# Substitutions in a nanobody against a Bacteroidota type 11 methyltransferase

The site on this type 11 methyltransferase from Bacteroidota poses a mixed chemical problem. A helix lies beside an exposed strand, with hydrophobic side chains between them and both acidic and basic residues around them. A binder must cover the nonpolar surface without burying unpaired charges.

Target sequence: MKTVEIFKTDVRDEKNACKIIKFLLAKYNNVYKINFDLEDEDNILRVEANRTEIKIRDIIQTVVGLGYRCERIK

Starting nanobody: QVQLQESGGGLVQAGGSLRLSCTTSGLTSSSYSVSWFRQAPGEEREFVGAIIWSGGLTDYADSVKGRFTISRDNAKNTFYLQMNSLKTEDTAVYYCAASRTIVLYFEDWYDYWGQGTQVTVSS

Structures and outcomes alike are computed predictions, not measurements. Numbering is sequential along each chain and follows no antibody scheme. Each step modifies the incumbent, the best binder so far.

Initially, the binder's CDR3 loop lies along the target strand and reaches the helix, while CDR1 and CDR2 converge around target Glu14.

## Step 1: tryptophan 109 to phenylalanine

This CDR3 substitution ranks better and is kept. The smaller ring still rests against target Lys33, Ile34, Asn35 and Glu48 but leaves Arg46, and binder Ile102 loses target Ile21. A single ring may fit these strands more comfortably, although no new contact explains the gain.

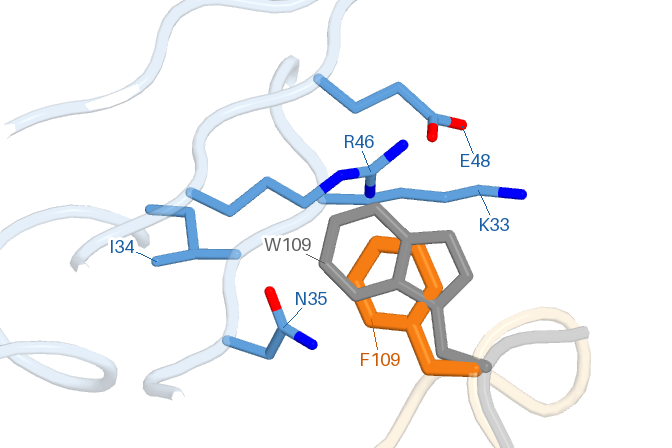
Tryptophan 109 (gray) to phenylalanine (orange), with target Lys33, Ile34, Asn35, Arg46 and Glu48 (blue). Dashes in these pictures mark polar contacts in a single prediction; the text follows the consensus of the predictions, so the two can differ.

## Step 2: valine 34 to methionine

Predicted affinity is essentially unchanged, so the incumbent stays. Neither side chain at this CDR1 position steadily touches the target, although binder Leu104 gains contact with target Cys18.

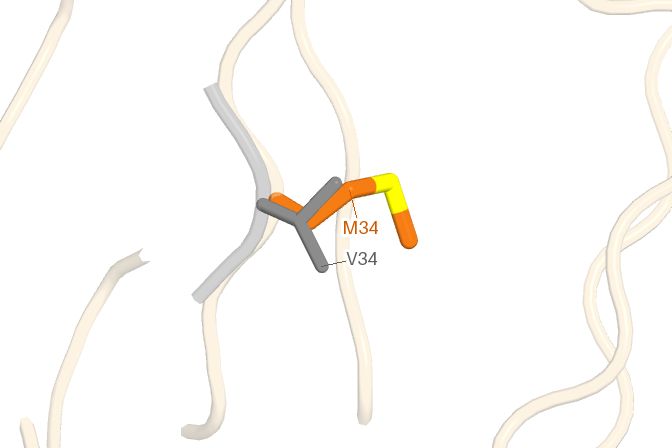
Valine 34 to methionine, with no target residue close enough to draw.

## Step 3: isoleucine 102 to methionine, valine 103 to leucine, tyrosine 105 to asparagine

These CDR3 substitutions rank far worse, and the binder cannot be placed reliably. In the incumbent, Ile102 sits in a pocket formed by target Glu14, Ala17, Phe36 and Leu38, while Val103 meets target Asn35 and Tyr105 covers target Leu25. Crowding or lost hydrophobic cover could be responsible, but the effects cannot be separated.

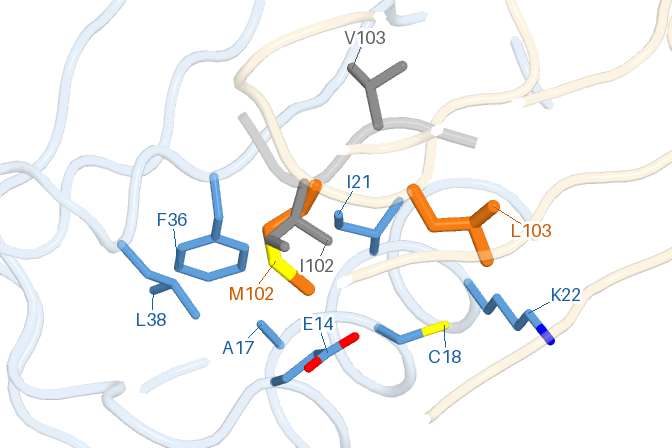
Isoleucine 102 to methionine and valine 103 to leucine, with target residues including Ala17, Phe36 and Leu38.

## Step 4: isoleucine 102 to tyrosine

This variant is far less likely to bind, by the model, and its placement is uncertain. Binder Ile102 both occupies the pocket and forms a backbone-to-backbone hydrogen bond with target Phe36. A phenol ring is probably too bulky to allow that close approach.

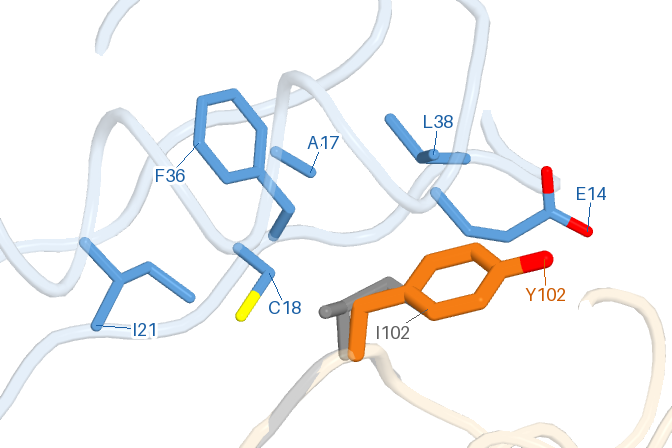
Isoleucine 102 to tyrosine, with target Glu14, Ala17, Phe36 and Leu38.

## Step 5: serine 31 to aspartate, arginine 100 to aspartate, phenylalanine 109 to leucine

Predicted affinity falls sharply, and no dependable complex emerges. Binder Ser31 and Arg100 both graze target Glu39, so aspartates there may be repelled. Leucine also removes the aromatic ring from the target strands, leaving the cause unresolved.

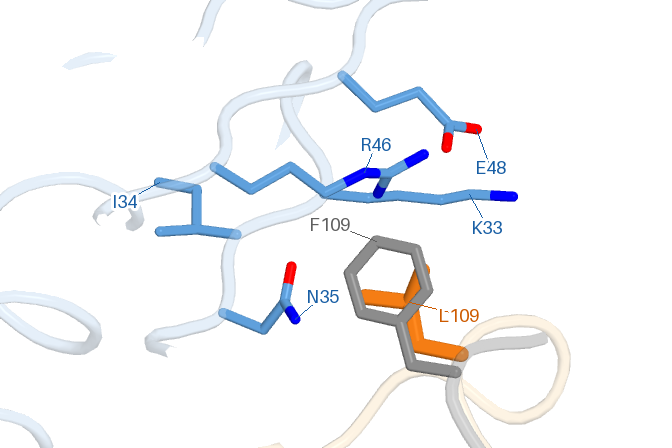
Phenylalanine 109 to leucine, with target Lys33, Ile34, Asn35 and Glu48.

## Step 6: threonine 101 to glycine, isoleucine 102 to leucine, phenylalanine 109 to glycine

The combination ranks far worse and has no reliable binding geometry. The glycines remove binder Thr101, a hydrogen-bond partner of target Asn35, and the Phe109 ring, while leucine shifts the branch point in the pocket. Lost contacts and a more flexible CDR3 may both contribute.

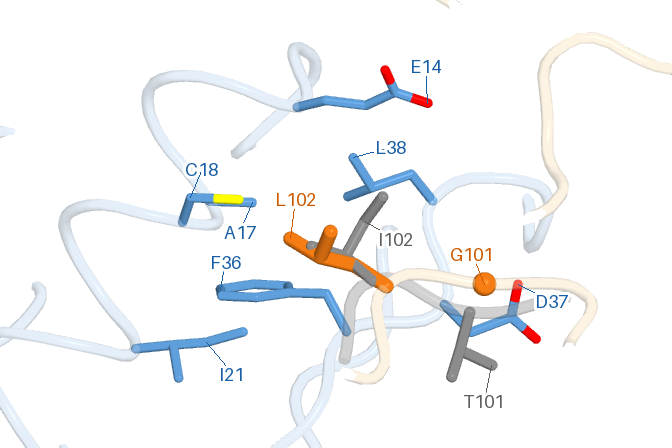
Isoleucine 102 to leucine and threonine 101 to glycine, with target Ala17, Phe36, Asp37 and Leu38.

## Step 7: serine 54 to threonine, arginine 100 to histidine, tyrosine 105 to lysine

Together these are predicted to impair binding. Binder Thr54 preserves the hydrogen bond to target Glu14, and His100, like arginine, only brushes target Glu39. Binder Lys105 trades tyrosine's contact with target Leu25 for a hydrogen bond to target Asn30, plausibly a poor exchange, though it is not tested alone.

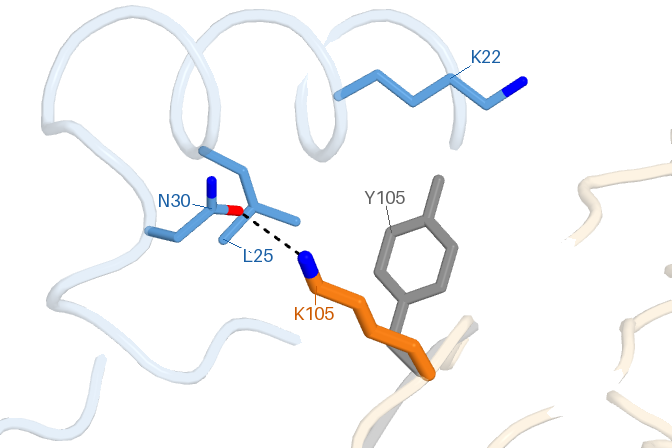
Tyrosine 105 to lysine, with target Lys22, Leu25 and Asn30.

## Step 8: serine 29 to leucine

This CDR1 variant is predicted to bind more weakly. In this incumbent, Ser29 hydrogen-bonds to target Glu39, whereas leucine has no hydroxyl and finds no lasting partner. New contacts from binder Trp53 to target Leu38 and binder Leu57 to target Glu14 apparently do not compensate.

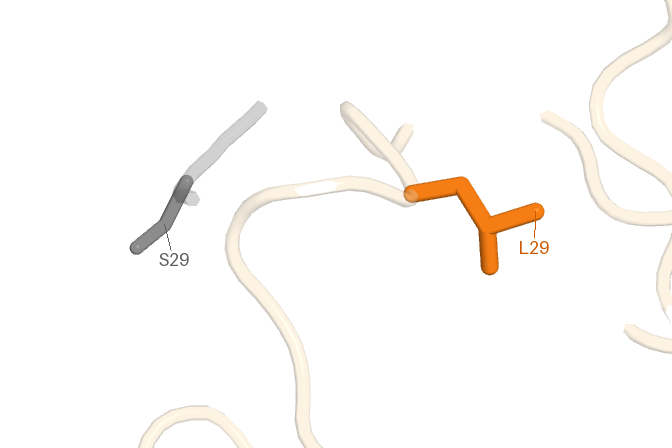
Serine 29 to leucine, with the old binder overlaid on the new pose and no target residue close enough to draw.

## Step 9: tryptophan 53 to arginine, glycine 55 to serine, valine 103 to threonine

Predicted affinity rises, and all three join Phe109 in the incumbent. In CDR2, Ser55 makes hydrogen bonds to target Glu14 that glycine does not, while neither residue at binder position 53 makes a steady contact. Binder Thr103 meets target Asn35 more lightly than valine. The added hydrogen bonding is a plausible but unisolated cause.

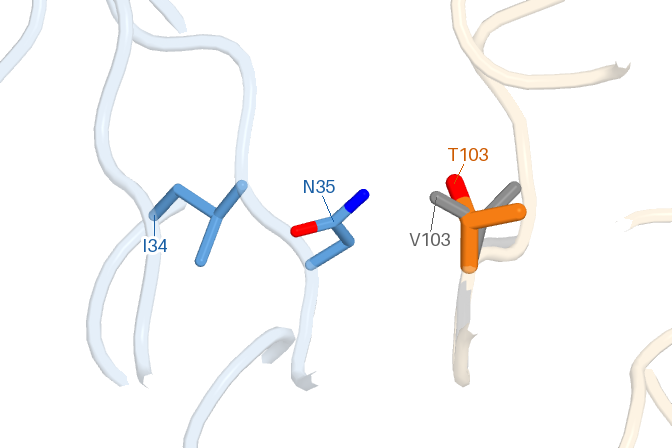
Valine 103 to threonine, with target Ile34 and Asn35.

## Step 10: aspartate 108 to tyrosine

This CDR3 substitution ranks worse. Aspartate forms a salt bridge with target Lys33, whereas tyrosine merely lies against target Lys33 and Glu48. Charge pairing appears to be worth more here than added surface.

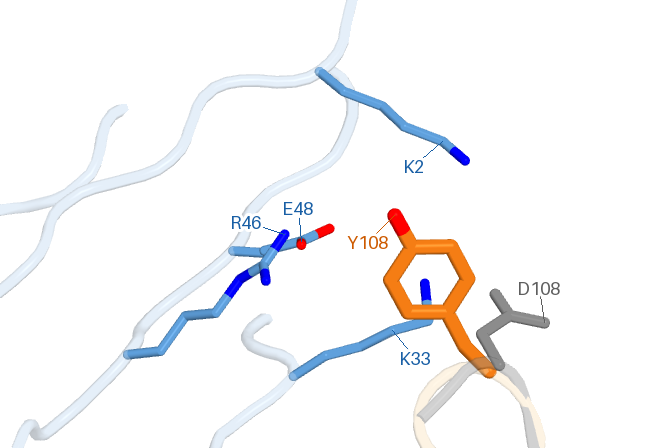
Aspartate 108 to tyrosine, with target Lys2, Lys33, Arg46 and Glu48.

## Step 11: serine 29 to leucine, valine 34 to methionine, glutamate 107 to aspartate

The set is predicted to improve binding and is carried forward. None of these positions steadily contacts the target before or after, so leucine no longer costs the hydrogen bond lost in step 8. Elsewhere, binder Arg53 settles against target Glu14 and Glu39, gaining a salt bridge to Glu14, while binder Ser31, Ile52 and Thr101 lose contacts. The benefit is probably indirect.

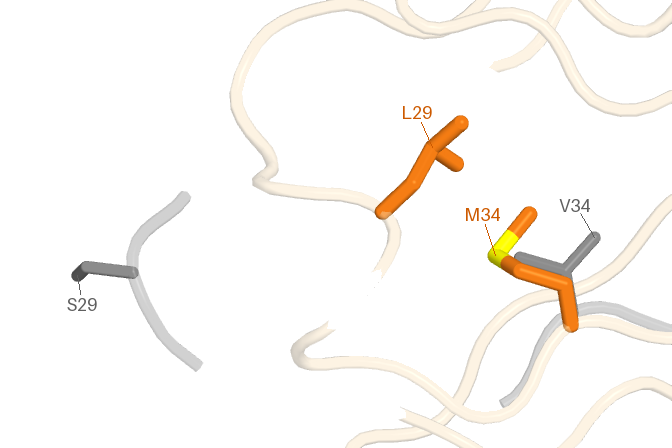
Serine 29 to leucine and valine 34 to methionine, with the old binder overlaid on the new pose and no target residue close enough to draw.

## Step 12: arginine 53 to proline

The variant is less likely to bind, by the model. Proline touches target Glu14 but forfeits arginine's salt bridges to Glu14 and Glu39, the likely cost. Binder Ile102 also loses target Ala17, though some contacts form elsewhere.

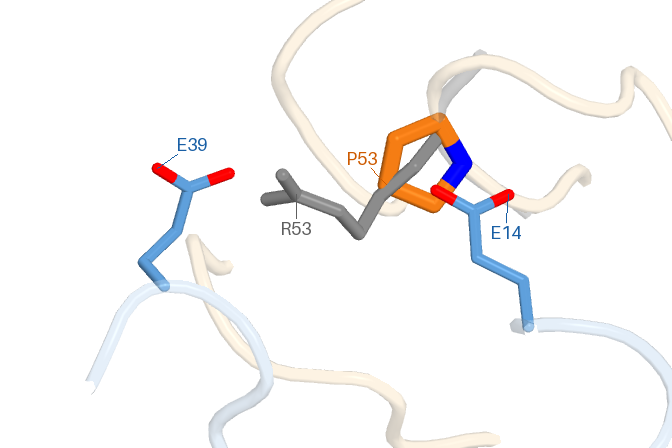
Arginine 53 to proline, with target Glu14 and Glu39.

## Step 13: arginine 53 to lysine

This substitution ranks about the same, and arginine stays. Lysine lies against target Glu14 and retains the salt bridge to target Glu39, suggesting that either long, positive side chain can serve.

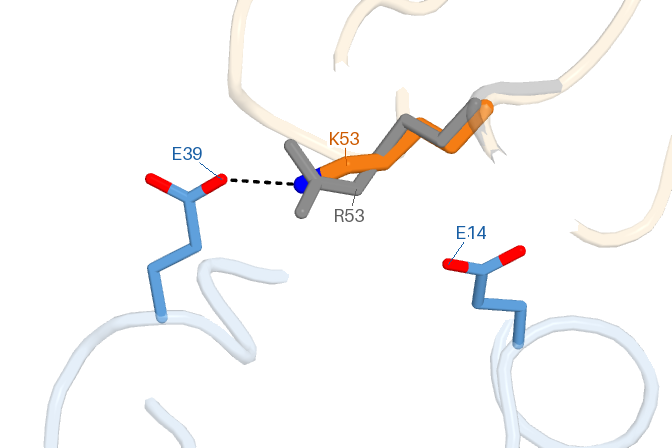
Arginine 53 to lysine, with target Glu14 and Glu39.

## Step 14: serine 54 to tyrosine, aspartate 59 to glycine, isoleucine 102 to tyrosine

Predicted affinity falls steeply, and the binder's position becomes uncertain. The incumbent's Ser54 hydrogen-bonds to target Glu14, and its Asp59 pairs with target Lys22. Replacing them may hurt, but step 4 suggests that Tyr102 alone could explain the result.

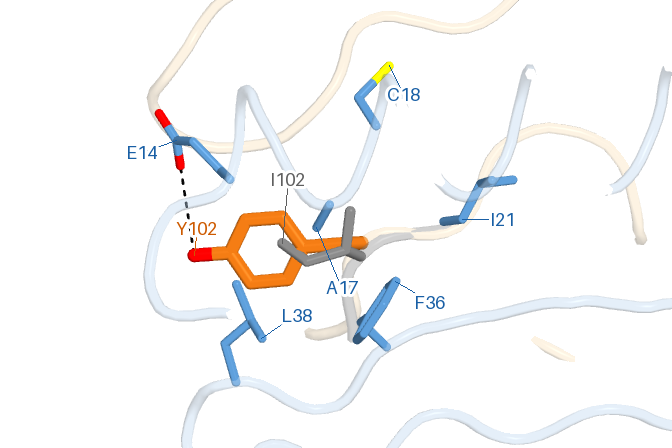
Isoleucine 102 to tyrosine, with target Glu14, Ala17, Phe36 and Leu38.

## Step 15: isoleucine 102 to valine

This variant is predicted to bind more tightly and becomes the incumbent. Valine, one carbon smaller but still β-branched, keeps the pocket contacts and the backbone hydrogen bond to target Phe36. Binder Thr101 regains target Asp37, while binder Ile52 and Leu104 lose helix contacts. The smaller residue may seat the loop more easily against the strand.

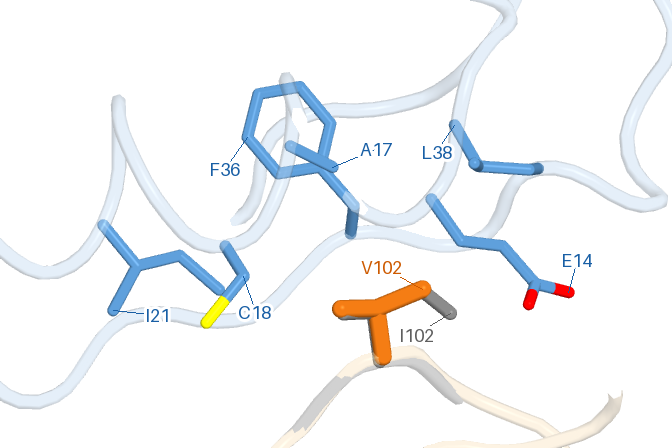
Isoleucine 102 to valine, with target Glu14, Ala17, Phe36 and Leu38.

## Step 16: tyrosine 32 to asparagine, valine 102 to leucine, phenylalanine 109 to serine

The combination ranks far worse. Binder Leu102 keeps the backbone hydrogen bond but loses target Ala17 and Leu38, and Ser109 only skims target Asn35. Binder Arg100 loses its salt bridge to target Glu39, and binder Thr101 its hydrogen bond to target Asn35. CDR1 position 32 has no steady contact either way. CDR3 appears broadly loosened, with no single substitution isolated.

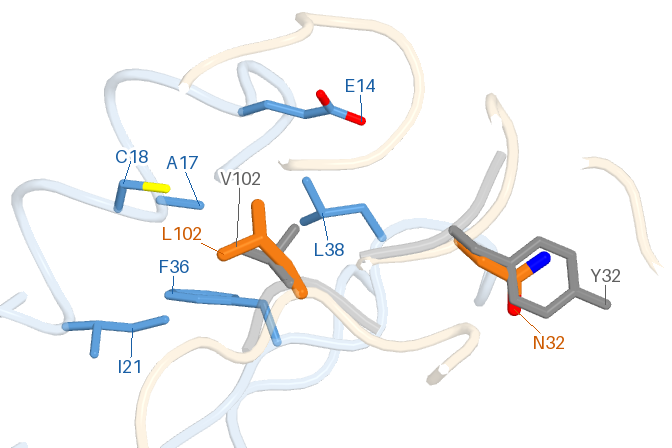
Valine 102 to leucine and tyrosine 32 to asparagine, with target Glu14, Ala17, Phe36 and Leu38.

## Step 17: arginine 53 to tyrosine

This substitution is predicted to impair binding severely. Tyrosine contacts target Glu14 but forms neither of arginine's salt bridges, and binder Ser54 loses its backbone hydrogen bond to that glutamate. This extra disturbance may explain why tyrosine fares worse than proline.

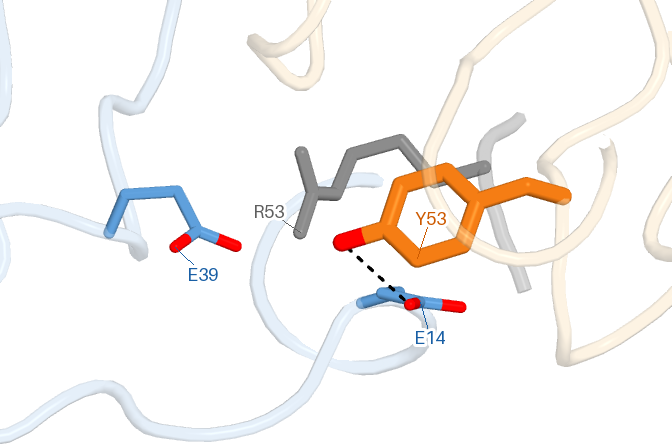
Arginine 53 to tyrosine, with target Glu14 and Glu39.

## The accumulated substitutions

The best design is that of step 15, which ranks far better than the start. It carries Leu29, Met34, Arg53, Ser55, Val102, Thr103, Asp107 and Phe109.

Final sequence: QVQLQESGGGLVQAGGSLRLSCTTSGLTLSSYSMSWFRQAPGEEREFVGAIIRSSGLTDYADSVKGRFTISRDNAKNTFYLQMNSLKTEDTAVYYCAASRTVTLYFDDFYDYWGQGTQVTVSS

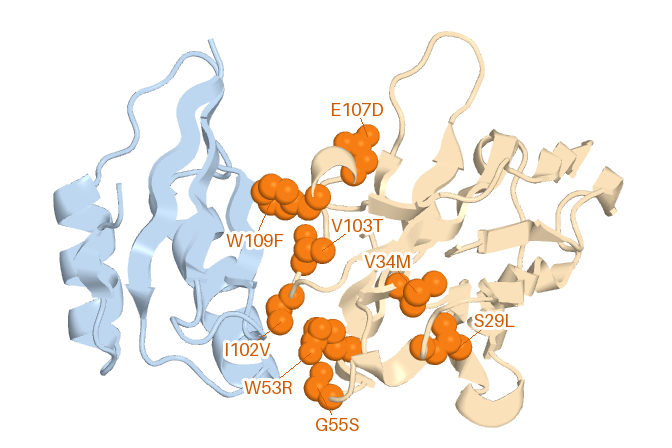
The final complex, with the target pale blue, the binder pale orange and side chains that differ from the start as orange spheres.

The predictions favor a compact, β-branched hydrophobic residue at binder position 102, whose backbone pairs with target Phe36. They prefer phenylalanine to tryptophan at 109, over the target strands. The best design also retains Thr101 against target Asn35, and Tyr105 and Phe106 over target Leu25.

Around this core, they favor complementary polar groups: arginine or lysine at 53 for target Glu14 and Glu39, and aspartate at 108 for target Lys33. Binder Ser54 and Ser55 hydrogen-bond to target Glu14, while binder Asp59 and Arg100 pair with target Lys22 and Glu39, although none is tested alone. The predictions disfavor a bulky ring at 102 and the neutral replacements tried at 53 and 108. Less certainly, they disfavor stripping aromatic rings from 105 or 109 and placing acidic residues beside target Glu39.